# Reshaping a minibinder for flatworm thioredoxin

A tryptophan, with its broad indole ring, sits just ahead of the two active-site cysteines in our target, a thioredoxin from Platyhelminthes. Facing it is a two-helix minibinder of 64 residues.

Target sequence: MALLIRCVLISRKKFEITFNFLLSEMPIQPVAIRFINSVWRTSRISQFHLHHLSSTRPECGITNIQDAVDFQNRVLKNSAPVLVDFHATWCTPCKLLGPRLEAVMQTHMKSVLLARVDIDKNDELAAKYEISAVPTVIAMKNGQEISRFTGLKEKEFIEKVIASLTV

Starting binder: QDEEFREMLESFTENYAYYKRRLRRLAKNMGSKKNRKKYRRLLRRFRMMIKSFLIFLEAYLEKQ

A model of the two together, with the target as the first chain:
Amino acid sequence: MALLIRCVLISRKKFEITFNFLLSEMPIQPVAIRFINSVWRTSRISQFHLHHLSSTRPECGITNIQDAVDFQNRVLKNSAPVLVDFHATWCTPCKLLGPRLEAVMQTHMKSVLLARVDIDKNDELAAKYEISAVPTVIAMKNGQEISRFTGLKEKEFIEKVIASLTV
Amino acid sequence: QDEEFREMLESFTENYAYYKRRLRRLAKNMGSKKNRKKYRRLLRRFRMMIKSFLIFLEAYLEKQ
Repeated sequence: MALLIRCVLISRKKFEITFNFLLSEMPIQPVAIRFINSVWRTSRISQFHLHHLSSTRPECGITNIQDAVDFQNRVLKNSAPVLVDFHATWCTPCKLLGPRLEAVMQTHMKSVLLARVDIDKNDELAAKYEISAVPTVIAMKNGQEISRFTGLKEKEFIEKVIASLTV
Repeated sequence: QDEEFREMLESFTENYAYYKRRLRRLAKNMGSKKNRKKYRRLLRRFRMMIKSFLIFLEAYLEKQ
């Protein structure tokens, strides 16, 4: 391990070699599963039947997504911009990004939804959006992906992503 | 910064050893369809963890 990490530190251009080396210590060959990058449409519920009962306001603030149905209802059907934070408990950079996202959200609690998704509890969602590393944040509007970023980012970058969604 | 990097490296090293050990155990019992499914799921997570660390490492080296 220590020698491998020194090799990585010396050879920043050898990312693919280091990645393959770490995988080559596996007991059997990995099987790649491709997930179609689909333009996914959510079903709209007819509003004319429900119009009499209440006005619909988009959900904003910070929430944790429980499953694919929860994601469909709160993220894909949301008329407000959504930041989807794909994270995992074993992801140390996620522990730094999470508080930064929450801090940025303090001035956007009424206009943007931050939806947190644990990839270990939501394997199918992670596969659908082709999440290959965490943290990954997907900026969504009207059920469609606008942009994404992977890795640790500063608050200024996150603010620019939100600004691109609220124009 | 150096302390943040050291903590990330220690966490990665521990997780790497954990996943490698679990994958080896599952590989010994690959006759079961249930165990093959578990192995594929765990391998995907392991690959993701490695890639996530290397992305972090590259970004850290860029700042140096």

Every structure and every change in binding here is computed, and none is confirmed by measurement. Each variant makes replacements in the best binder so far, called the parent, and is compared with it.

## Isoleucine in place of Leu54

Does the binder bind better with isoleucine in place of Leu54?

Prediction: No, about the same, so the parent stays.

On helix 2, Leu54 rests against the target's Phe15, Thr18 and Phe19. Isoleucine, which branches nearer the backbone, keeps no steady contact. The contacts don't explain why that costs so little.

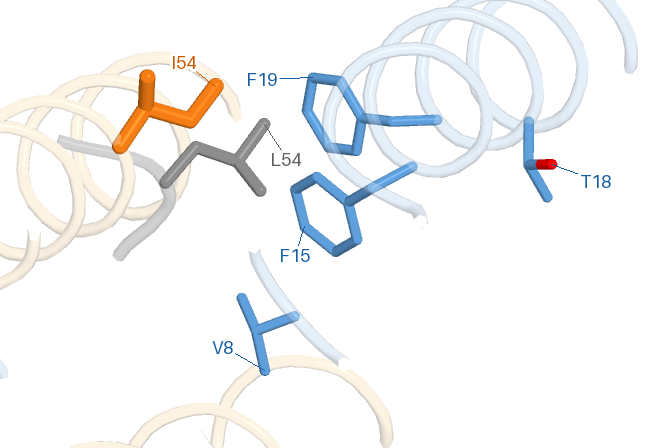
Isoleucine (orange) in place of Leu54 (gray), with target residues Val8, Phe15, Thr18 and Phe19 (blue). In every panel, a dashed line is a polar contact in that particular model; only those that persist from model to model count as bonds in the text.

## Histidine in place of Met8

Can you tell me if histidine in place of Met8 compromises binding?

Prediction: Yes, modelled binding suffers, and methionine stays.

From helix 1, Met8 touches the target's Thr92, Pro93 and Leu96. Histidine keeps the first two, and the binder shifts. Its small, polar ring may suit this largely nonpolar patch less well.

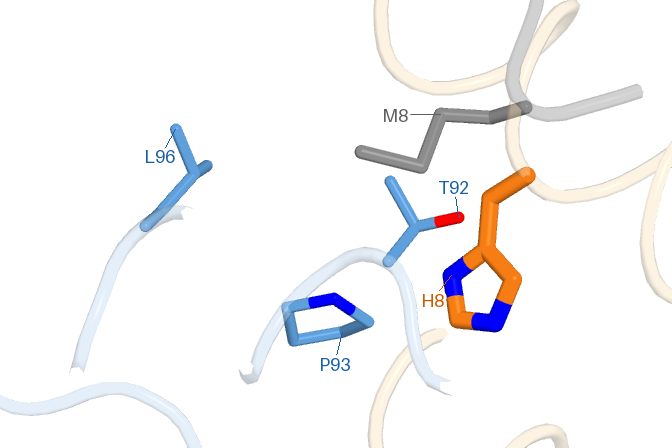
Histidine in place of Met8, with target Thr92, Pro93 and Leu96.

## Glutamate in place of Ser52

Is it true, as my colleague thinks, that glutamate in place of Ser52 weakens binding?

Prediction: Yes, computed binding is far worse. We keep serine.

Ser52, on helix 2, nestles against the target's Val134 and hydrogen-bonds to its backbone. Glutamate lies against target Trp90 instead, the binder moves, and its Met8 loses its contacts. A longer, charged side chain probably cannot fit so near the target backbone.

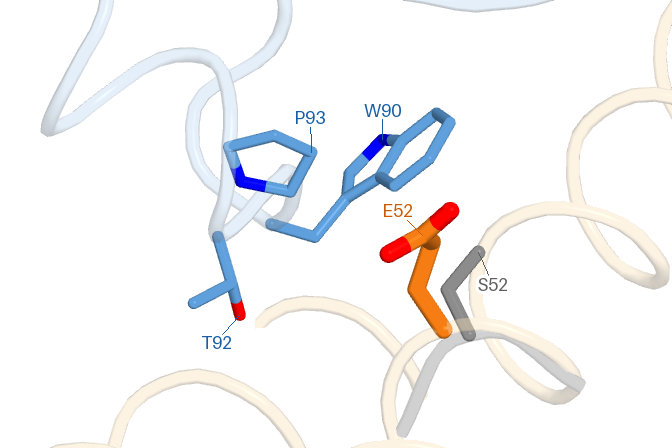
Glutamate in place of Ser52, with target Trp90, Thr92 and Pro93, the old binder overlaid on the new pose.

## Isoleucine in place of Arg45

Does isoleucine in place of Arg45 improve binding?

Prediction: Yes, and this variant becomes the parent.

Arg45, on helix 2, forms salt bridges with the target's Asp120 and Asp123. Isoleucine gives these up and lies against target Trp90 and Asp120, while several helix 1 contacts rearrange. Exposed salt bridges compete with water, so covering the indole may be worth more.

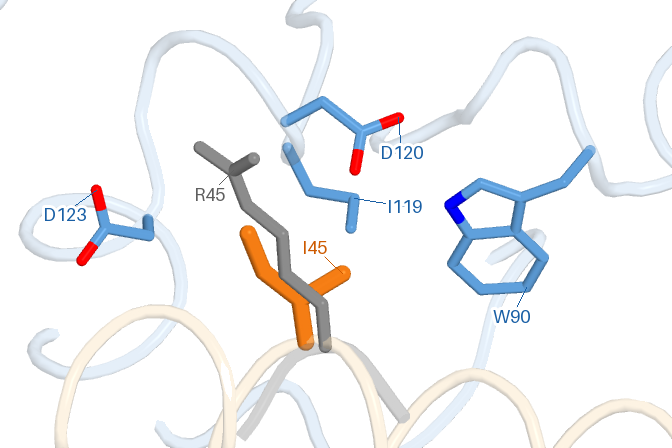
Isoleucine in place of Arg45, with target Trp90, Ile119, Asp120 and Asp123.

## Leucines in place of Arg40 and Met48

Do leucines in place of Arg40 and Met48 compromise binding?

Prediction: Yes, severely. Neither is kept.

Both sit on helix 2. Leu40 reaches the target's Ile36, where arginine has no steady partner. Leu48 keeps methionine's contacts with target Ile119, Ile131 and Ser132 and adds Ala133. These gains don't explain the setback, and we cannot blame either replacement alone.

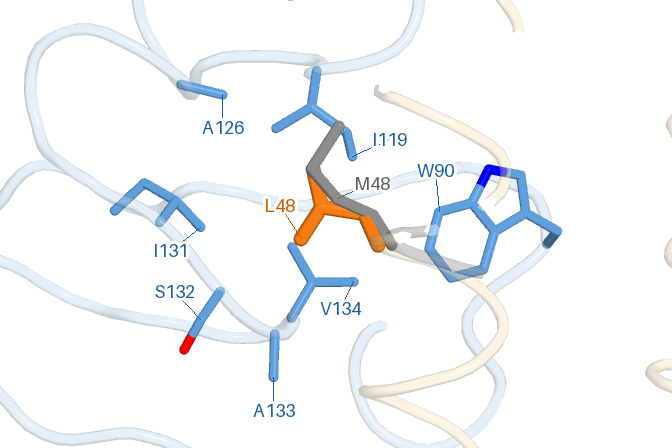
Leucine in place of Met48, with target Ile119, Ile131, Ser132 and Ala133.

## Leucine in place of Ile55

My colleague expects poorer binding with leucine in place of Ile55. Do you agree?

Prediction: No, modelled binding is comparable, and the parent stands.

Ile55, on helix 2, only grazes the target's Phe15, Ala133 and Thr150, and leucine brushes the last two. Such light contact probably discriminates little between similar side chains.

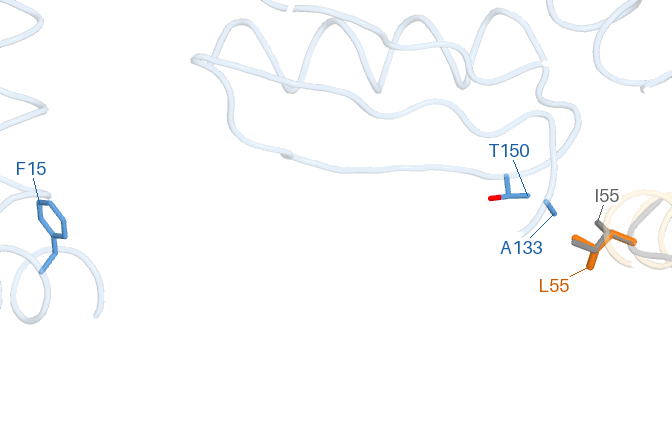
Leucine in place of Ile55, with target Phe15, Ala133 and Thr150.

## Isoleucine in place of Tyr19, leucine in place of Met49

Is binding better with isoleucine in place of Tyr19 and leucine in place of Met49?

Prediction: No, worse. We set the pair aside.

Tyr19, on helix 1, hydrogen-bonds to the target's Asp120, which isoleucine's side chain cannot do. On helix 2, Leu49 meets target Trp90 as methionine does. The binder shifts, and the lost bond is a plausible cause, though neither replacement is tested alone.

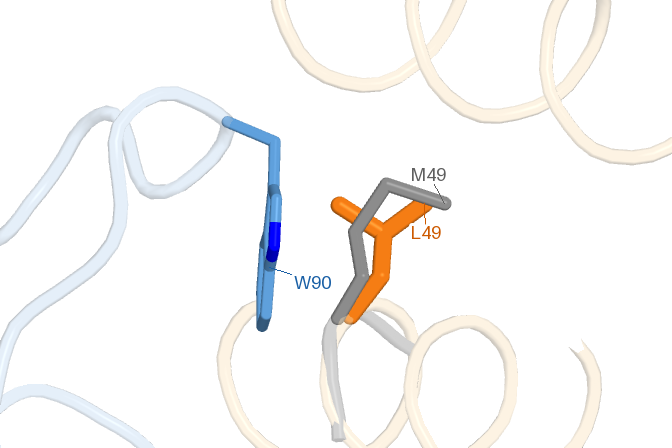
Leucine in place of Met49, with target Trp90, the old binder overlaid on the new pose.

## Valine in place of Tyr39, isoleucine in place of Leu54

Does binding suffer with valine in place of Tyr39 and isoleucine in place of Leu54?

Prediction: Yes, it does, so the parent remains.

Tyr39, on helix 2, hydrogen-bonds to the backbone of the target's Pro27 and touches Ile28. In a shifted pose, valine meets target Phe35 instead, and Ile54 retains only Phe15 from leucine's patch. Since Ile54 alone changes little in an earlier parent, suspicion falls on losing tyrosine, or on the combination.

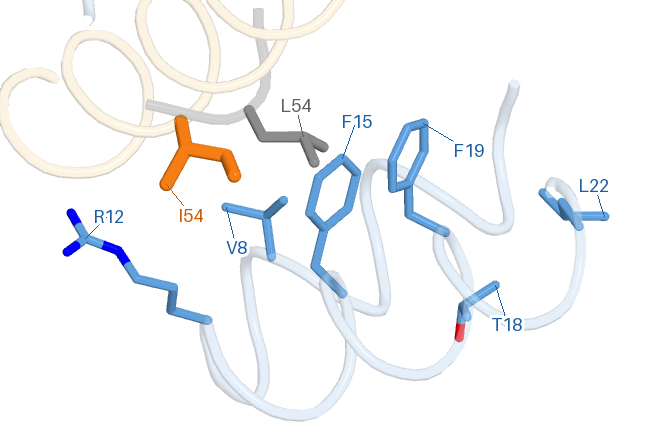
Isoleucine in place of Leu54, with target Phe15, Thr18, Phe19 and Leu22.

## Leucine in place of Met8, aspartate in place of Tyr19

Should we expect, with my colleague, weaker binding from leucine in place of Met8 and aspartate in place of Tyr19?

Prediction: Yes, far weaker. Both are dropped.

Leu8 keeps the target's Thr92 but loses Pro93, Asp19 loses tyrosine's bond to target Asp120, and the binder moves. Repulsion between the aspartates may contribute, but the two replacements cannot be separated.

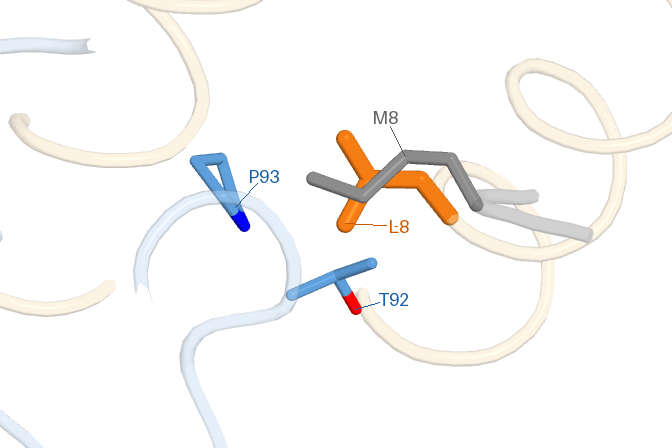
Leucine in place of Met8, with target Thr92 and Pro93.

## Tyrosine in place of Met8

Does the binder hold the target better with tyrosine in place of Met8?

Prediction: Yes, better, giving us a new parent.

Tyrosine keeps the target's Thr92 and Pro93 and adds Cys91. Its broad ring may cover this patch better than methionine, histidine or leucine. Nearby, binder Glu7 gains a salt bridge to target Lys95, and binder Ser11 a hydrogen bond to the backbone of target Trp90.

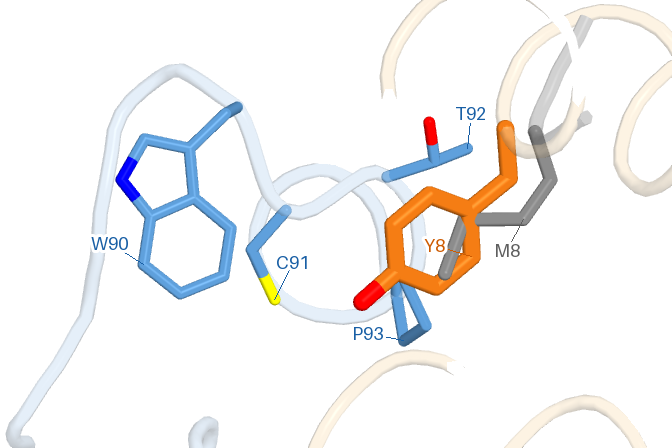
Tyrosine in place of Met8, with target Trp90, Cys91, Thr92 and Pro93.

## Isoleucine in place of Arg40

Can you tell me if isoleucine in place of Arg40 harms binding?

Prediction: No, computed binding is intact, and the parent is unchanged.

In this parent Arg40 leans on the target's Phe35, whereas isoleucine finds no lasting partner. That contact probably contributes little.

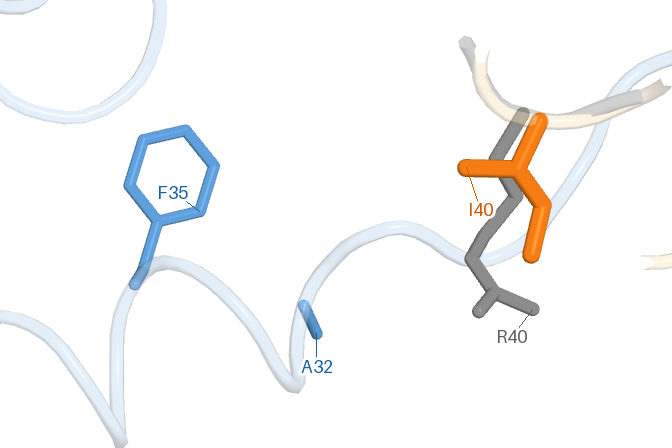
Isoleucine in place of Arg40, with target Ala32 and Phe35.

## Asparagine in place of Ile45, tyrosine in place of Leu57

My colleague suspects that asparagine in place of Ile45, with tyrosine in place of Leu57, weakens binding. What is your opinion?

Prediction: It is much weaker, and neither is carried forward.

Asparagine trades packing against the target's Asp120 and Asp123 for a hydrogen bond to Asp120. Further along helix 2, Tyr57 loses leucine's contact with target Val8, and the binder shifts. Polarity at 45, bulk at 57, or both could be responsible.

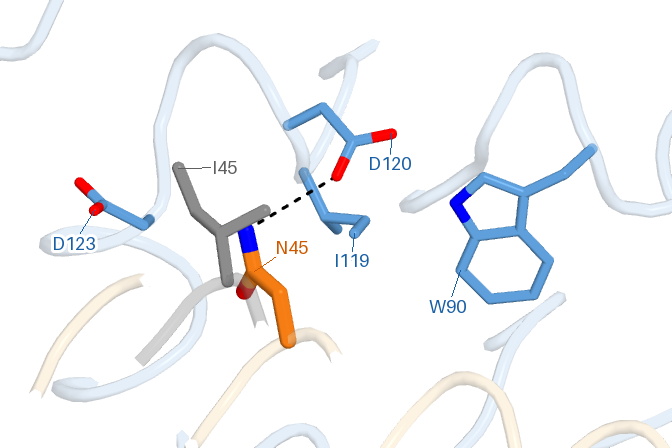
Asparagine in place of Ile45, with target Trp90, Ile119, Asp120 and Asp123.

## Leucines in place of Glu4 and Met49

Is binding better with leucines in place of Glu4 and Met49?

Prediction: Yes, and both join the parent.

Early in helix 1, Leu4 keeps glutamate's contact with the target's Leu96 and adds Thr92, while position 49 stays against target Trp90. A nonpolar side chain plausibly suits Leu96 better than a charged one. Still, neither replacement earns sole credit, and Leu49 has also appeared in a losing pair.

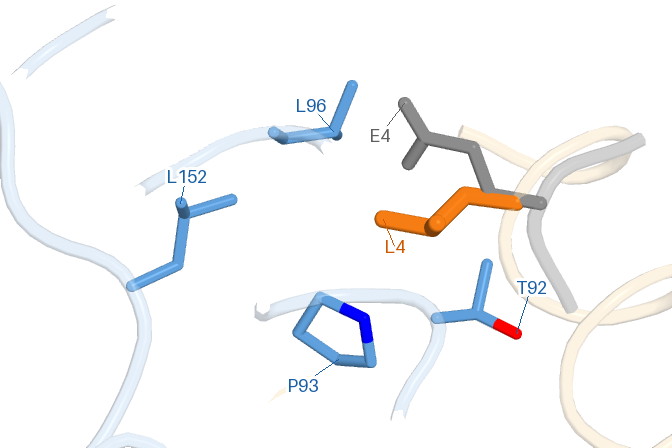
Leucine in place of Glu4, with target Thr92, Pro93, Leu96 and Leu152.

## Glutamine in place of Arg47, lysine in place of Phe56

Is binding compromised by glutamine in place of Arg47 and lysine in place of Phe56?

Prediction: Yes, badly. We keep the parent.

On helix 2, glutamine loses arginine's packing against the target's Leu23. Phe56 rests on target Pro93, whereas lysine merely skims Thr92. The binder shifts, and its Leu4 and Tyr8 lose contacts too. Trading a ring for a charge may unsettle this cluster, though Gln47 could share the blame.

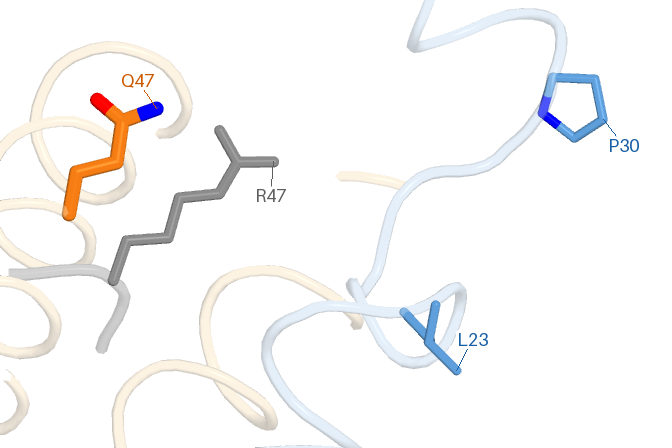
Glutamine in place of Arg47, with target Leu23 and Pro30.

## Glycine in place of Thr13, isoleucine in place of Met48

Is binding poorer, as my colleague supposes, with glycine in place of Thr13 and isoleucine in place of Met48?

Prediction: No, it is comparable. The parent stays.

On helix 1, glycine loses only threonine's faint touch on the target's Met1. Ile48 keeps target Ile119, Ile131 and Ser132, exchanging Ala126 for Ala133 and Val134. Both effects may be small, or they may cancel.

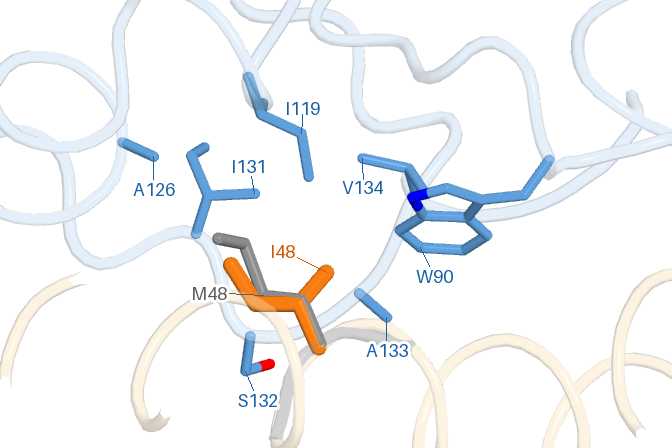
Isoleucine in place of Met48, with target Ile119, Ala126, Ile131 and Val134.

## Isoleucine in place of Met48

Does isoleucine in place of Met48 improve binding by itself?

Prediction: No, it is about the same, so methionine remains.

Isoleucine again trades the target's Ala126 for Ala133 and Val134, and also reaches Trp90. A longer contact list need not mean stronger predicted binding. The result also suggests that Gly13 costs little.

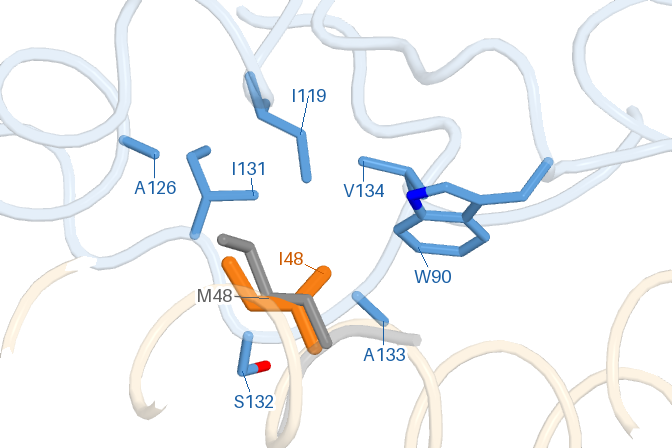
Isoleucine in place of Met48, with target Trp90, Ala126, Ala133 and Val134.

## Lysine in place of Glu14

Can you tell me if lysine in place of Glu14 compromises binding?

Prediction: No, modelled binding is about the same, and we retain the parent.

Neither side chain at this helix 1 position steadily touches the target, which probably explains why reversing the charge matters so little.

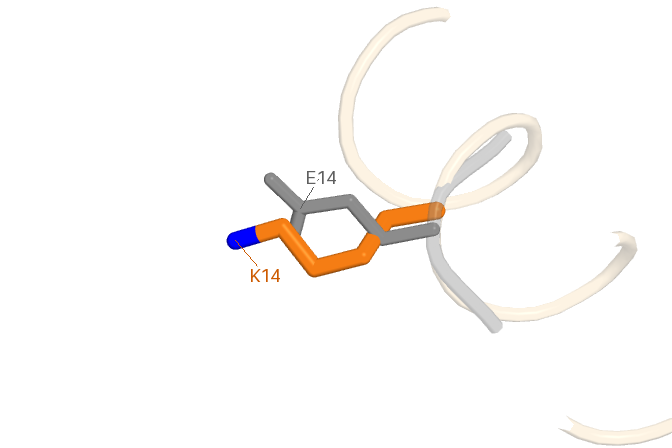
Lysine in place of Glu14, with no target residue near enough to draw.

## What this target wants

The best design carries leucine in place of Glu4, tyrosine in place of Met8, isoleucine in place of Arg45 and leucine in place of Met49. It is predicted to bind far better than the start, with a confidently modelled interface.

Final binder: QDELFREYLESFTENYAYYKRRLRRLAKNMGSKKNRKKYRRLLRIFRMLIKSFLIFLEAYLEKQ

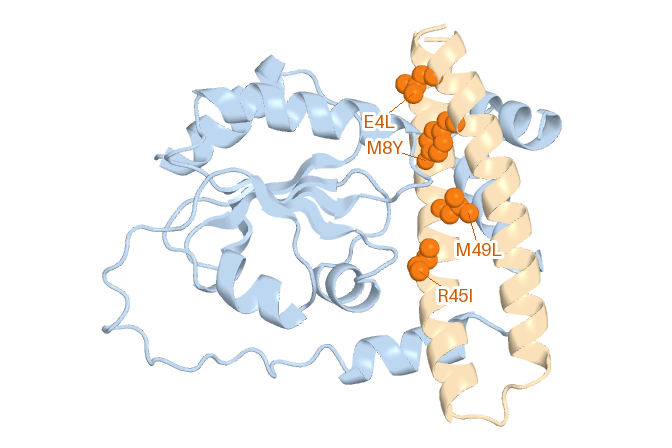
The final complex, with the target pale blue, the binder pale orange and the replaced side chains as orange spheres.

The predictions favor nonpolar and aromatic cover for the target's stretch from Trp90 to Leu96. On the binder, that means tyrosine at 8 and isoleucine at 45, each supported by a single replacement, and leucines at 4 and 49, supported as a pair. They favor a small residue at 52, where serine bonds to the target backbone. Paired replacements suggest, less firmly, keeping the binder's Tyr19 for its hydrogen bond and Tyr39, Arg47, Phe56 and Leu57 for packing. Position 48 accepts methionine or isoleucine.

The predictions disfavor glutamate at 52 and histidine at 8. From pairs alone, they also caution against aspartate at 19, lysine at 56, asparagine at 45 with tyrosine at 57, and leucines at both 40 and 48.